The target is orotate phosphoribosyltransferase from a Flavobacteriales bacterium.

Target sequence: MAIFNSPHIKTRVSAKRFFEKYSNLNNLKEILPTQIVDYKSTEKTCSFKIESFTEIQLELNEAIPYKKISLISKDYDLNISLNCFIEEEEEGKAIVYLEIDADVNFFTKSIVEKPLKNLLKTLSQKIKELK

Starting nanobody, numbered sequentially like the target: QVQLQESGGGLVQAGGSLRLSCAASGGDLNLNVMGWFRQAPGKEREFVAASIWSLGSTYYADSVRGRFTISRDNAKNTVYLEMNSLKPEDTAVYYCAADRSIRFYPERPSQYDFWGQGTQVTVSS

Predicted structure:
Amino acid sequence: MAIFNSPHIKTRVSAKRFFEKYSNLNNLKEILPTQIVDYKSTEKTCSFKIESFTEIQLELNEAIPYKKISLISKDYDLNISLNCFIEEEEEGKAIVYLEIDADVNFFTKSIVEKPLKNLLKTLSQKIKELK
Amino acid sequence: QVQLQESGGGLVQAGGSLRLSCAASGGDLNLNVMGWFRQAPGKEREFVAASIWSLGSTYYADSVRGRFTISRDNAKNTVYLEMNSLKPEDTAVYYCAADRSIRFYPERPSQYDFWGQGTQVTVSS
């Protein structure tokens, strides 16, 4: 099991606005960094590739209003989750942080560590710039 | 359609060496992952080695580490497996496998789209 965390991100949008927008996976398209290709979605599912890696399919697992959005892999052979934690900081602003939990073998962990950390960095910058 | 053809198998005495080749032809030959599996009679197909082109990296099963070397010749679309210090336990049909994408579980045969027909390696005691 490997865990990758973003820094805490101070947003320019409230926890409510952030949650309501991005609990619909169609809206994630707006903040995708360039490492994500072939993005396809519904309100509750998505699929995409990260760089040269095989396609990942995720579904909305848990959405706790204004506090958490959690996606999990639809592929039972692959345990990956993407967790977004949201905290209200002050009026009209929030703190957001991201976590990727990946149950990958030793070989794959050594390969994905740098790409996943870079993905979290660029996604964090996209979130920070939201208005 | 991508096709993989192994060669170089044969009979060898324990302690000896063999070099296997796997040539890729047909289709789109943008094969980022190429590797080797083997299957002994009555056993499941098991991972031997893999080469990931975009990362310039190689991976080996523990049972062959230090004895086997995987390499690749891009001009020939060919991957090699140099097998040294062979043991009777290395007796198996050796299969070439490939994929265009990096797989999360490279030791699993189900993670590869393209397969060769196999070449027999027999190591006598």

Every structure and binding outcome here comes from computation, and nothing has been measured.

The first mutant, S101E in CDR3, is likely an improvement. The binder's Ser101 only rests against the target's Thr54. Glutamate keeps that contact, adds a hydrogen bond to the same threonine, and forms a salt bridge with the target's Lys49. Its length and negative charge seem well suited to this polar spot. Nearby, the binder's Pro106 also picks up the target's Ile111. This mutant becomes the baseline.

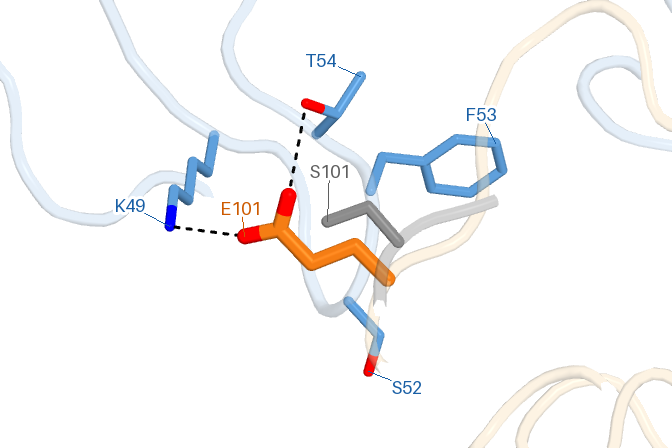
S101E, with the old side chain in gray, the new one in orange, and the target's Lys49, Ser52, Phe53 and Thr54 in blue. The close-ups each come from a single predicted structure, whose polar contacts are dashed; the text follows the consensus of the predictions, so the two can differ.

Where P106I is made, also in CDR3, this binder's predicted affinity climbs. Proline lies against Phe107 and Ile111 on a target helix, while isoleucine touches only Ile111, so the contacts alone don't explain the gain. Perhaps the branched side chain fits better, or the loop relaxes without the proline ring. Ile106 joins the baseline.

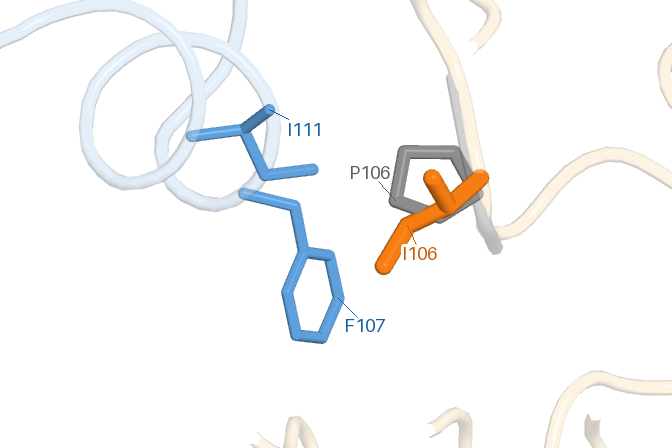
P106I beside the target's Phe107 and Ile111.

My guess from the model is that D28T leaves binding unchanged. Neither aspartate nor threonine at this CDR1 position holds a steady contact with the target. The binder's Phe104 loses touch with the target's Ile56, at no apparent cost. The baseline stays as it is.

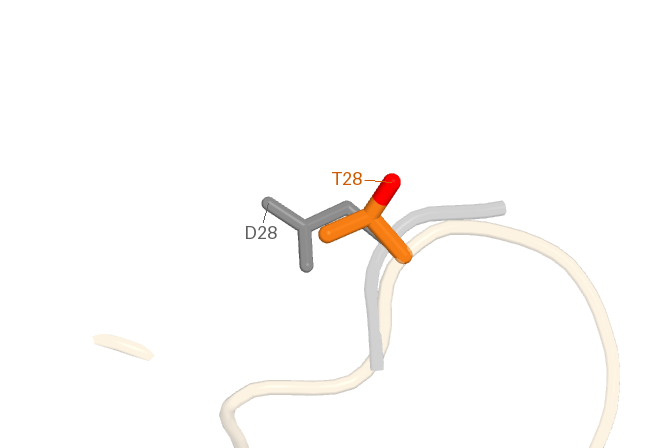
D28T, with no target residue close enough to draw.

Y59H, in CDR2, is predicted to be a wash. Tyrosine lies across the target's Phe107, Ser110 and Ile111, and histidine trades that packing for a hydrogen bond to Ser110. The two may be worth about the same, and we keep tyrosine.

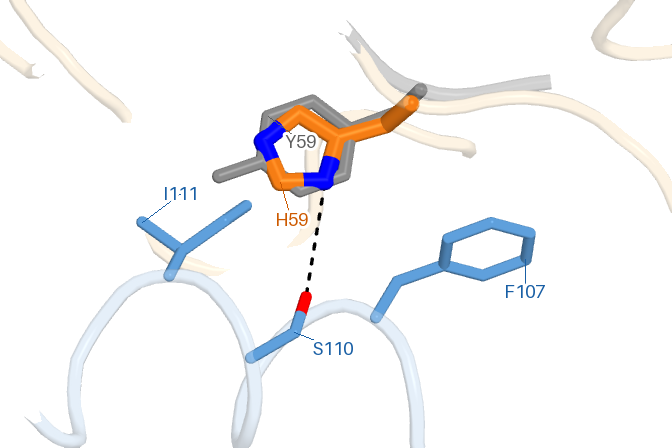
Y59H with the target's Phe107, Ser110 and Ile111.

With E101I, modelled affinity slips. Isoleucine still leans on the target's Thr54, but it can make neither the hydrogen bond there nor the salt bridge to Lys49. The binder's Ile102 also stops packing against the target's Ser52. That suggests the polar interactions are what make glutamate useful, and it stays.

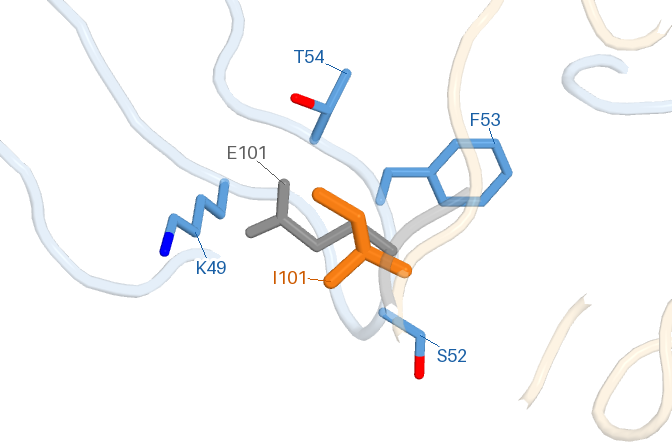
E101I near the target's Lys49, Ser52, Phe53 and Thr54.

I expect L55M to leave binding about where it is. This CDR2 leucine just grazes the target's Ile111 and Pro115, and methionine settles against Ile111. One hydrophobic side chain seems to serve as well as the other, so the baseline holds.

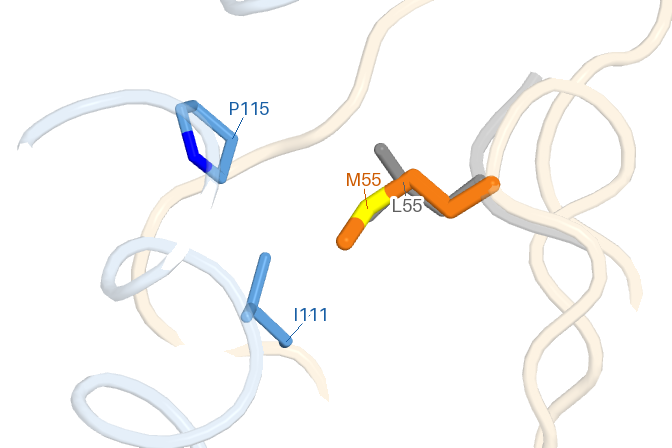
L55M beside the target's Ile111 and Pro115.

F104Y together with I106L is likely a setback. The binder's Phe104, in CDR3, nestles among the target's Phe53, Thr54, Ile56, Leu78 and Val112, with a backbone hydrogen bond to Thr108. Tyrosine keeps that bond and adds one to the backbone of Thr54, but loses the packing on Thr54 and Ile56. Leu106 touches the target's Ile111 just as isoleucine does. A hydroxyl may sit poorly in so hydrophobic a pocket, though either mutation could be responsible. Neither is kept.

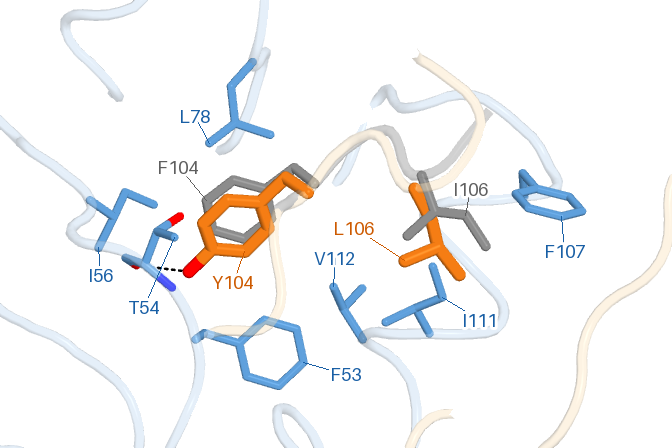
F104Y and I106L among the target's Phe53, Thr54, Ile56, Leu78, Phe107, Ile111 and Val112.

When L55R is paired with F104Y, predicted affinity falls sharply. The model cannot place this mutant with confidence, so we have no new contacts to read. Arginine would bring a charge to where leucine brushes the target's Ile111 and Pro115, which might compound any trouble from tyrosine in the pocket. We discard the pair.

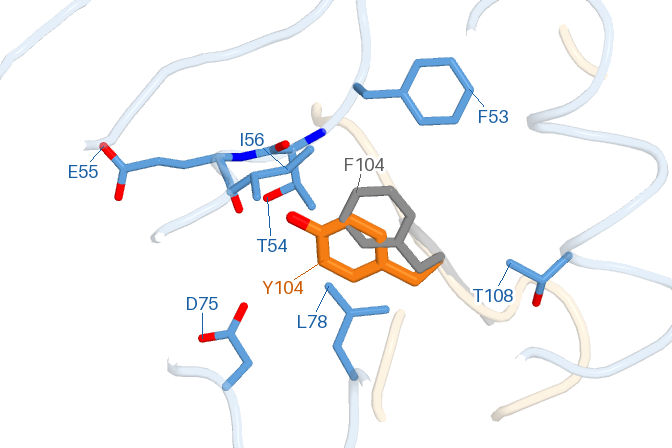
F104Y laid onto the earlier design's pose, near the target's Phe53, Thr54, Ile56 and Leu78.

My reading of the prediction is that F104L weakens binding. Leucine retains the backbone bond to the target's Thr108 and packs against Leu78 and Thr108, but no longer reaches Phe53, Thr54, Ile56 or Val112. The binder's Arg103 also comes off the target's Thr54, while its Ile106 gains the target's Phe107. Hydrophobicity alone is apparently not enough, and the pocket seems to need the broad ring. Phe104 stays.

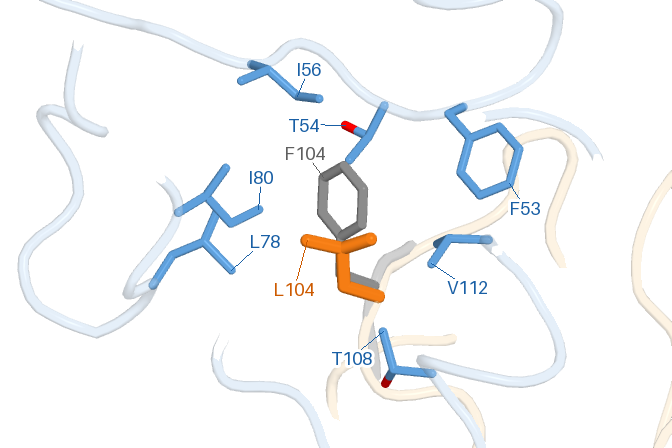
F104L with the target's Phe53, Thr54, Ile56, Leu78, Thr108 and Val112.

E107N, in CDR3, is computed to be a step backward. Like glutamate, asparagine hydrogen-bonds to the target's Asn105 and lies against its Phe107, and the binder's Ile106 gains a contact with that phenylalanine too. These contacts don't account for the loss, though glutamate's charge or reach may matter. We keep Glu107.

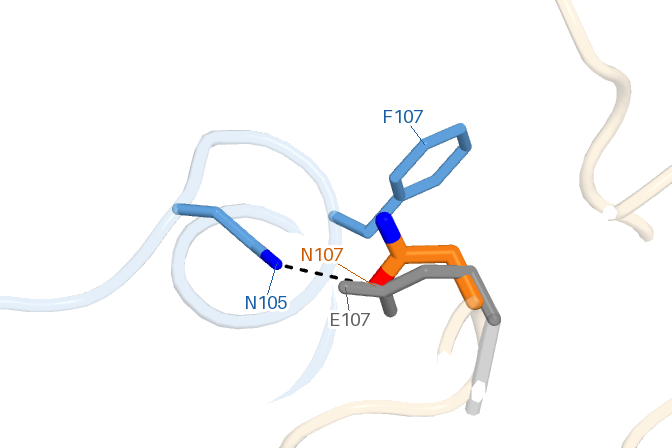
E107N beside the target's Asn105 and Phe107.

Where N32D and Y59W are combined, expected affinity drops. In CDR1, Asn32 hardly meets the target's Ser52, whereas aspartate hydrogen-bonds to it. Tryptophan covers the same three helix residues as tyrosine. Elsewhere, the binder's Ile106 gains the target's Phe107, and Phe104 loses the target's Val112. The bulkier ring might nudge CDR3 out of place, but we can't separate the two mutations, and both are dropped.

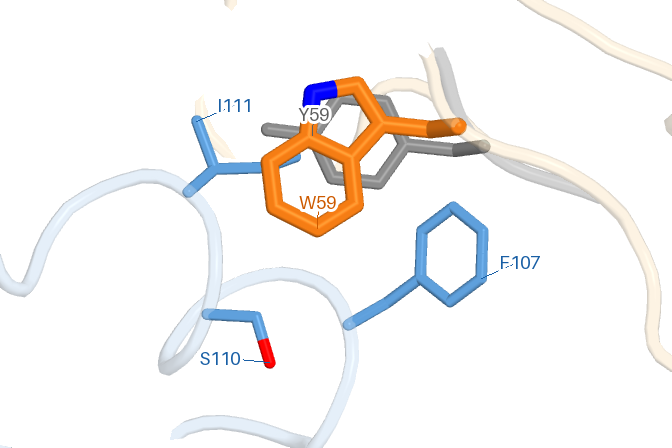
Y59W against the target's Phe107, Ser110 and Ile111.

I expect Y59R with I102Y to weaken binding severely. No reliable complex emerges. In the baseline, the binder's Ile102, in CDR3, makes backbone-to-backbone hydrogen bonds with the target's Ser52 and Thr54, and packs against Ser52 and Phe53. Tyrosine could crowd that close pairing, while arginine would put a charge by the largely hydrophobic helix face. Either might be the cause, and the baseline stands.

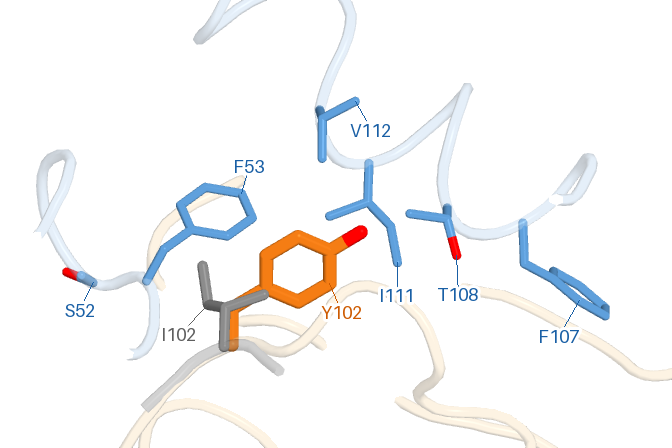
I102Y laid onto the earlier design's pose, near the target's Ser52, Phe53, Phe107 and Ile111.

I102E on its own is likely a major setback. Again the model finds no convincing way to dock the binder. Glutamate has the same backbone groups to offer, so the side chain is the suspect. Burying a carboxylate against the target's Phe53 would be costly, and could pull the backbone pairing apart. Ile102 stays.

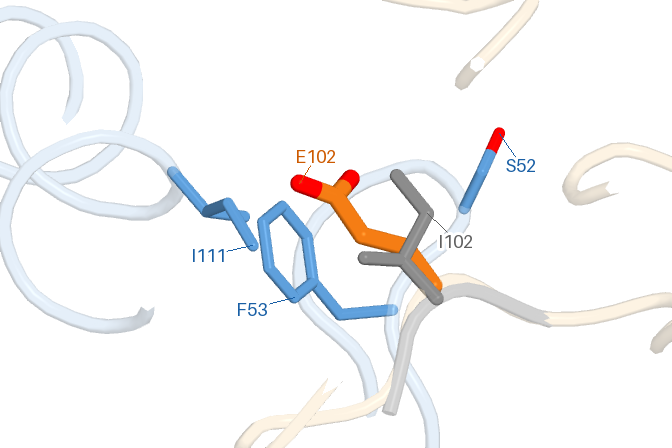
I102E laid onto the earlier design's pose, by the target's Ser52, Phe53 and Ile111.

With E101Y, this binder's predicted affinity declines. The ring packs against the target's Phe53 and Thr54, but the Lys49 salt bridge and the Thr54 hydrogen bond are gone. As with isoleucine, packing seems a poor substitute for them, and we keep glutamate.

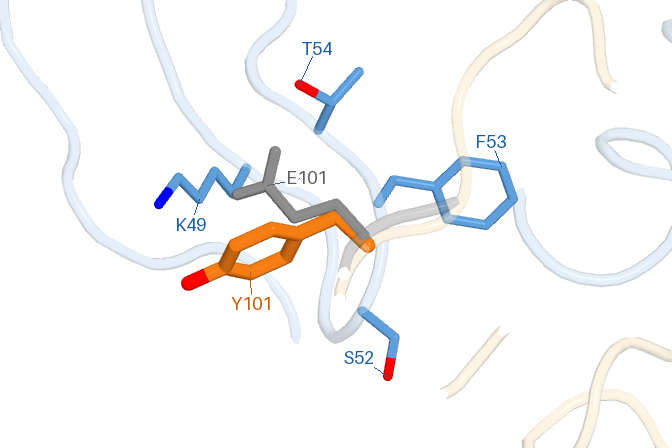
E101Y near the target's Lys49, Ser52, Phe53 and Thr54.

My guess from the model is that E101Q plus F104Y weakens binding. Glutamine has nearly the shape of glutamate but no charge, and it retains only the packing on the target's Thr54. Tyr104 again bonds to that threonine's backbone and loses contact with the target's Ile56. Both changes could contribute, and neither goes forward.

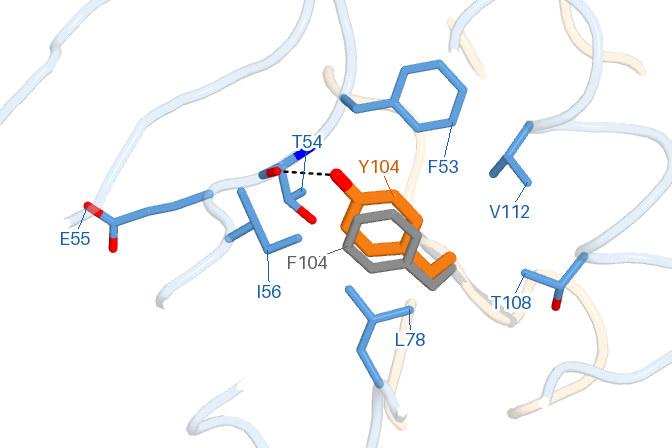
F104Y among the target's Phe53, Thr54, Ile56, Leu78, Thr108 and Val112.

Y59L with D99E is predicted to be an improvement. Leucine keeps tyrosine's contacts with the target's Phe107 and Ile111 and lets go of Ser110. Position 99, in CDR3, has no lasting target contact as either aspartate or glutamate. A compact hydrophobic side chain may suit the helix, or Glu99 may help shape the loop, so we can't assign the credit. Both enter the baseline.

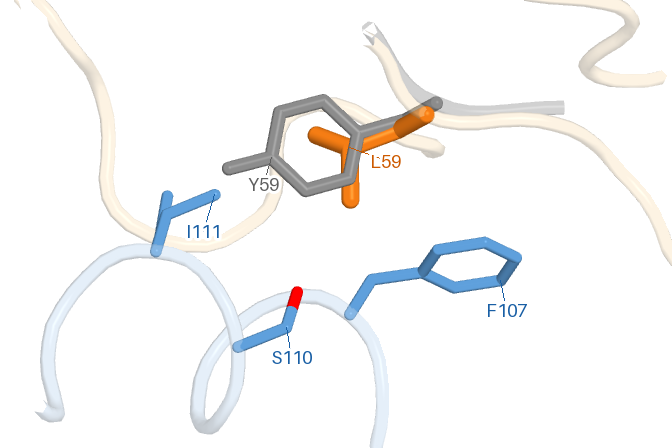
Y59L with the target's Phe107, Ser110 and Ile111.

When D28T is made on this new baseline, modelled affinity is preserved. Once more, neither side chain steadily engages the target, which probably explains the indifference. Asp28 remains.

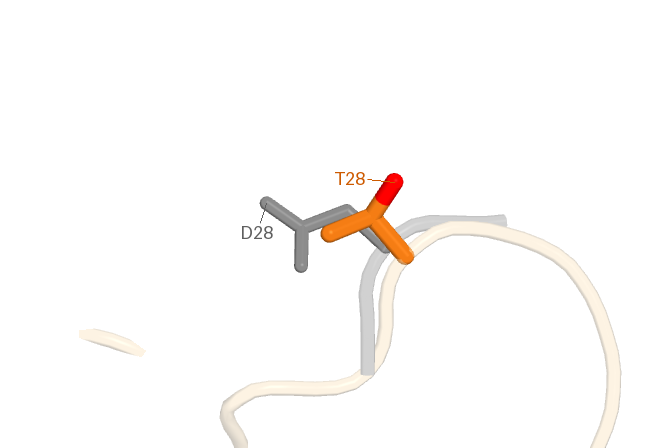
D28T, with no target residue within drawing range.

I expect S54L with Y105A to weaken binding. In CDR2, Ser54 skims the target's Ser52, and leucine only skims that residue and Glu51. In CDR3, Tyr105 hydrogen-bonds to the backbone of the target's Asp77 and packs against Asp77, Leu78, Asn105 and Thr108. Alanine keeps just the Asp77 packing. The binder's Phe104 and Gln111 gain contacts with Asp77, while Ile102 loses its packing on the target's Ser52. Losing the ring is the more plausible cause, though it isn't tested alone. Neither mutation is kept.

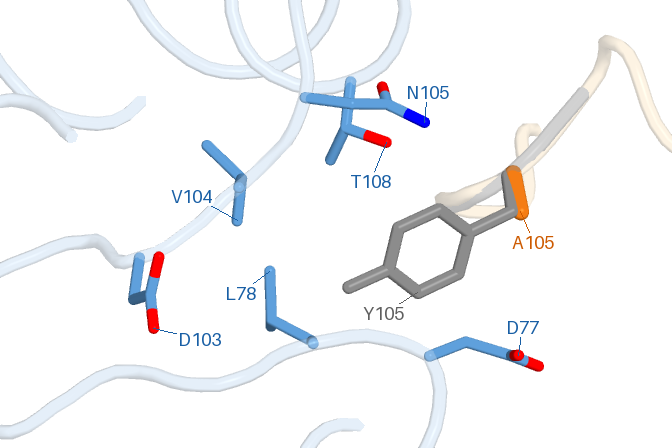
Y105A near the target's Asp77, Leu78, Asn105 and Thr108.

The best design therefore carries Y59L, D99E, S101E and P106I. It is predicted to bind far better than the starting nanobody, with a confidently modelled interface.

Final sequence: QVQLQESGGGLVQAGGSLRLSCAASGGDLNLNVMGWFRQAPGKEREFVAASIWSLGSTLYADSVRGRFTISRDNAKNTVYLEMNSLKPEDTAVYYCAAEREIRFYIERPSQYDFWGQGTQVTVSS

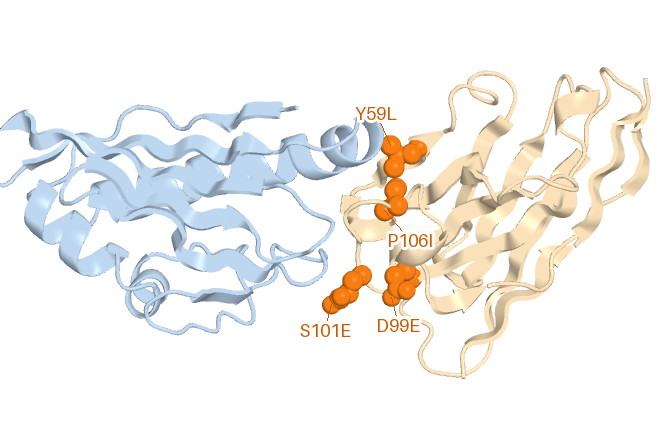
The final complex, with the target in pale blue, the binder in pale orange, and side chains that differ from the start as orange spheres.

So what does this target want? The predictions favor an interface carried mainly by the binder's CDR3. That means glutamate at 101 for the target's Lys49 and Thr54, isoleucine at 102 where the backbones pair, and phenylalanine at 104 to fill the hydrophobic pocket. They favor isoleucine over proline at 106, glutamate over asparagine at 107, and probably tyrosine at 105. In the final model, the binder's Arg108 also forms a salt bridge with the target's Asp77, though that position is untested.

Against the target's Phe107 and Ile111, the favored design presents a hydrophobic surface made of Phe47, Ile52, Leu55 and Leu59, with room for methionine at 55. The predictions argue against losing the acid at 101, putting one at 102, or shrinking the ring at 104. Tyrosine at 102 or 104, arginine at 55 or 59, and tryptophan at 59 also look unfavorable, although each is seen only alongside another mutation.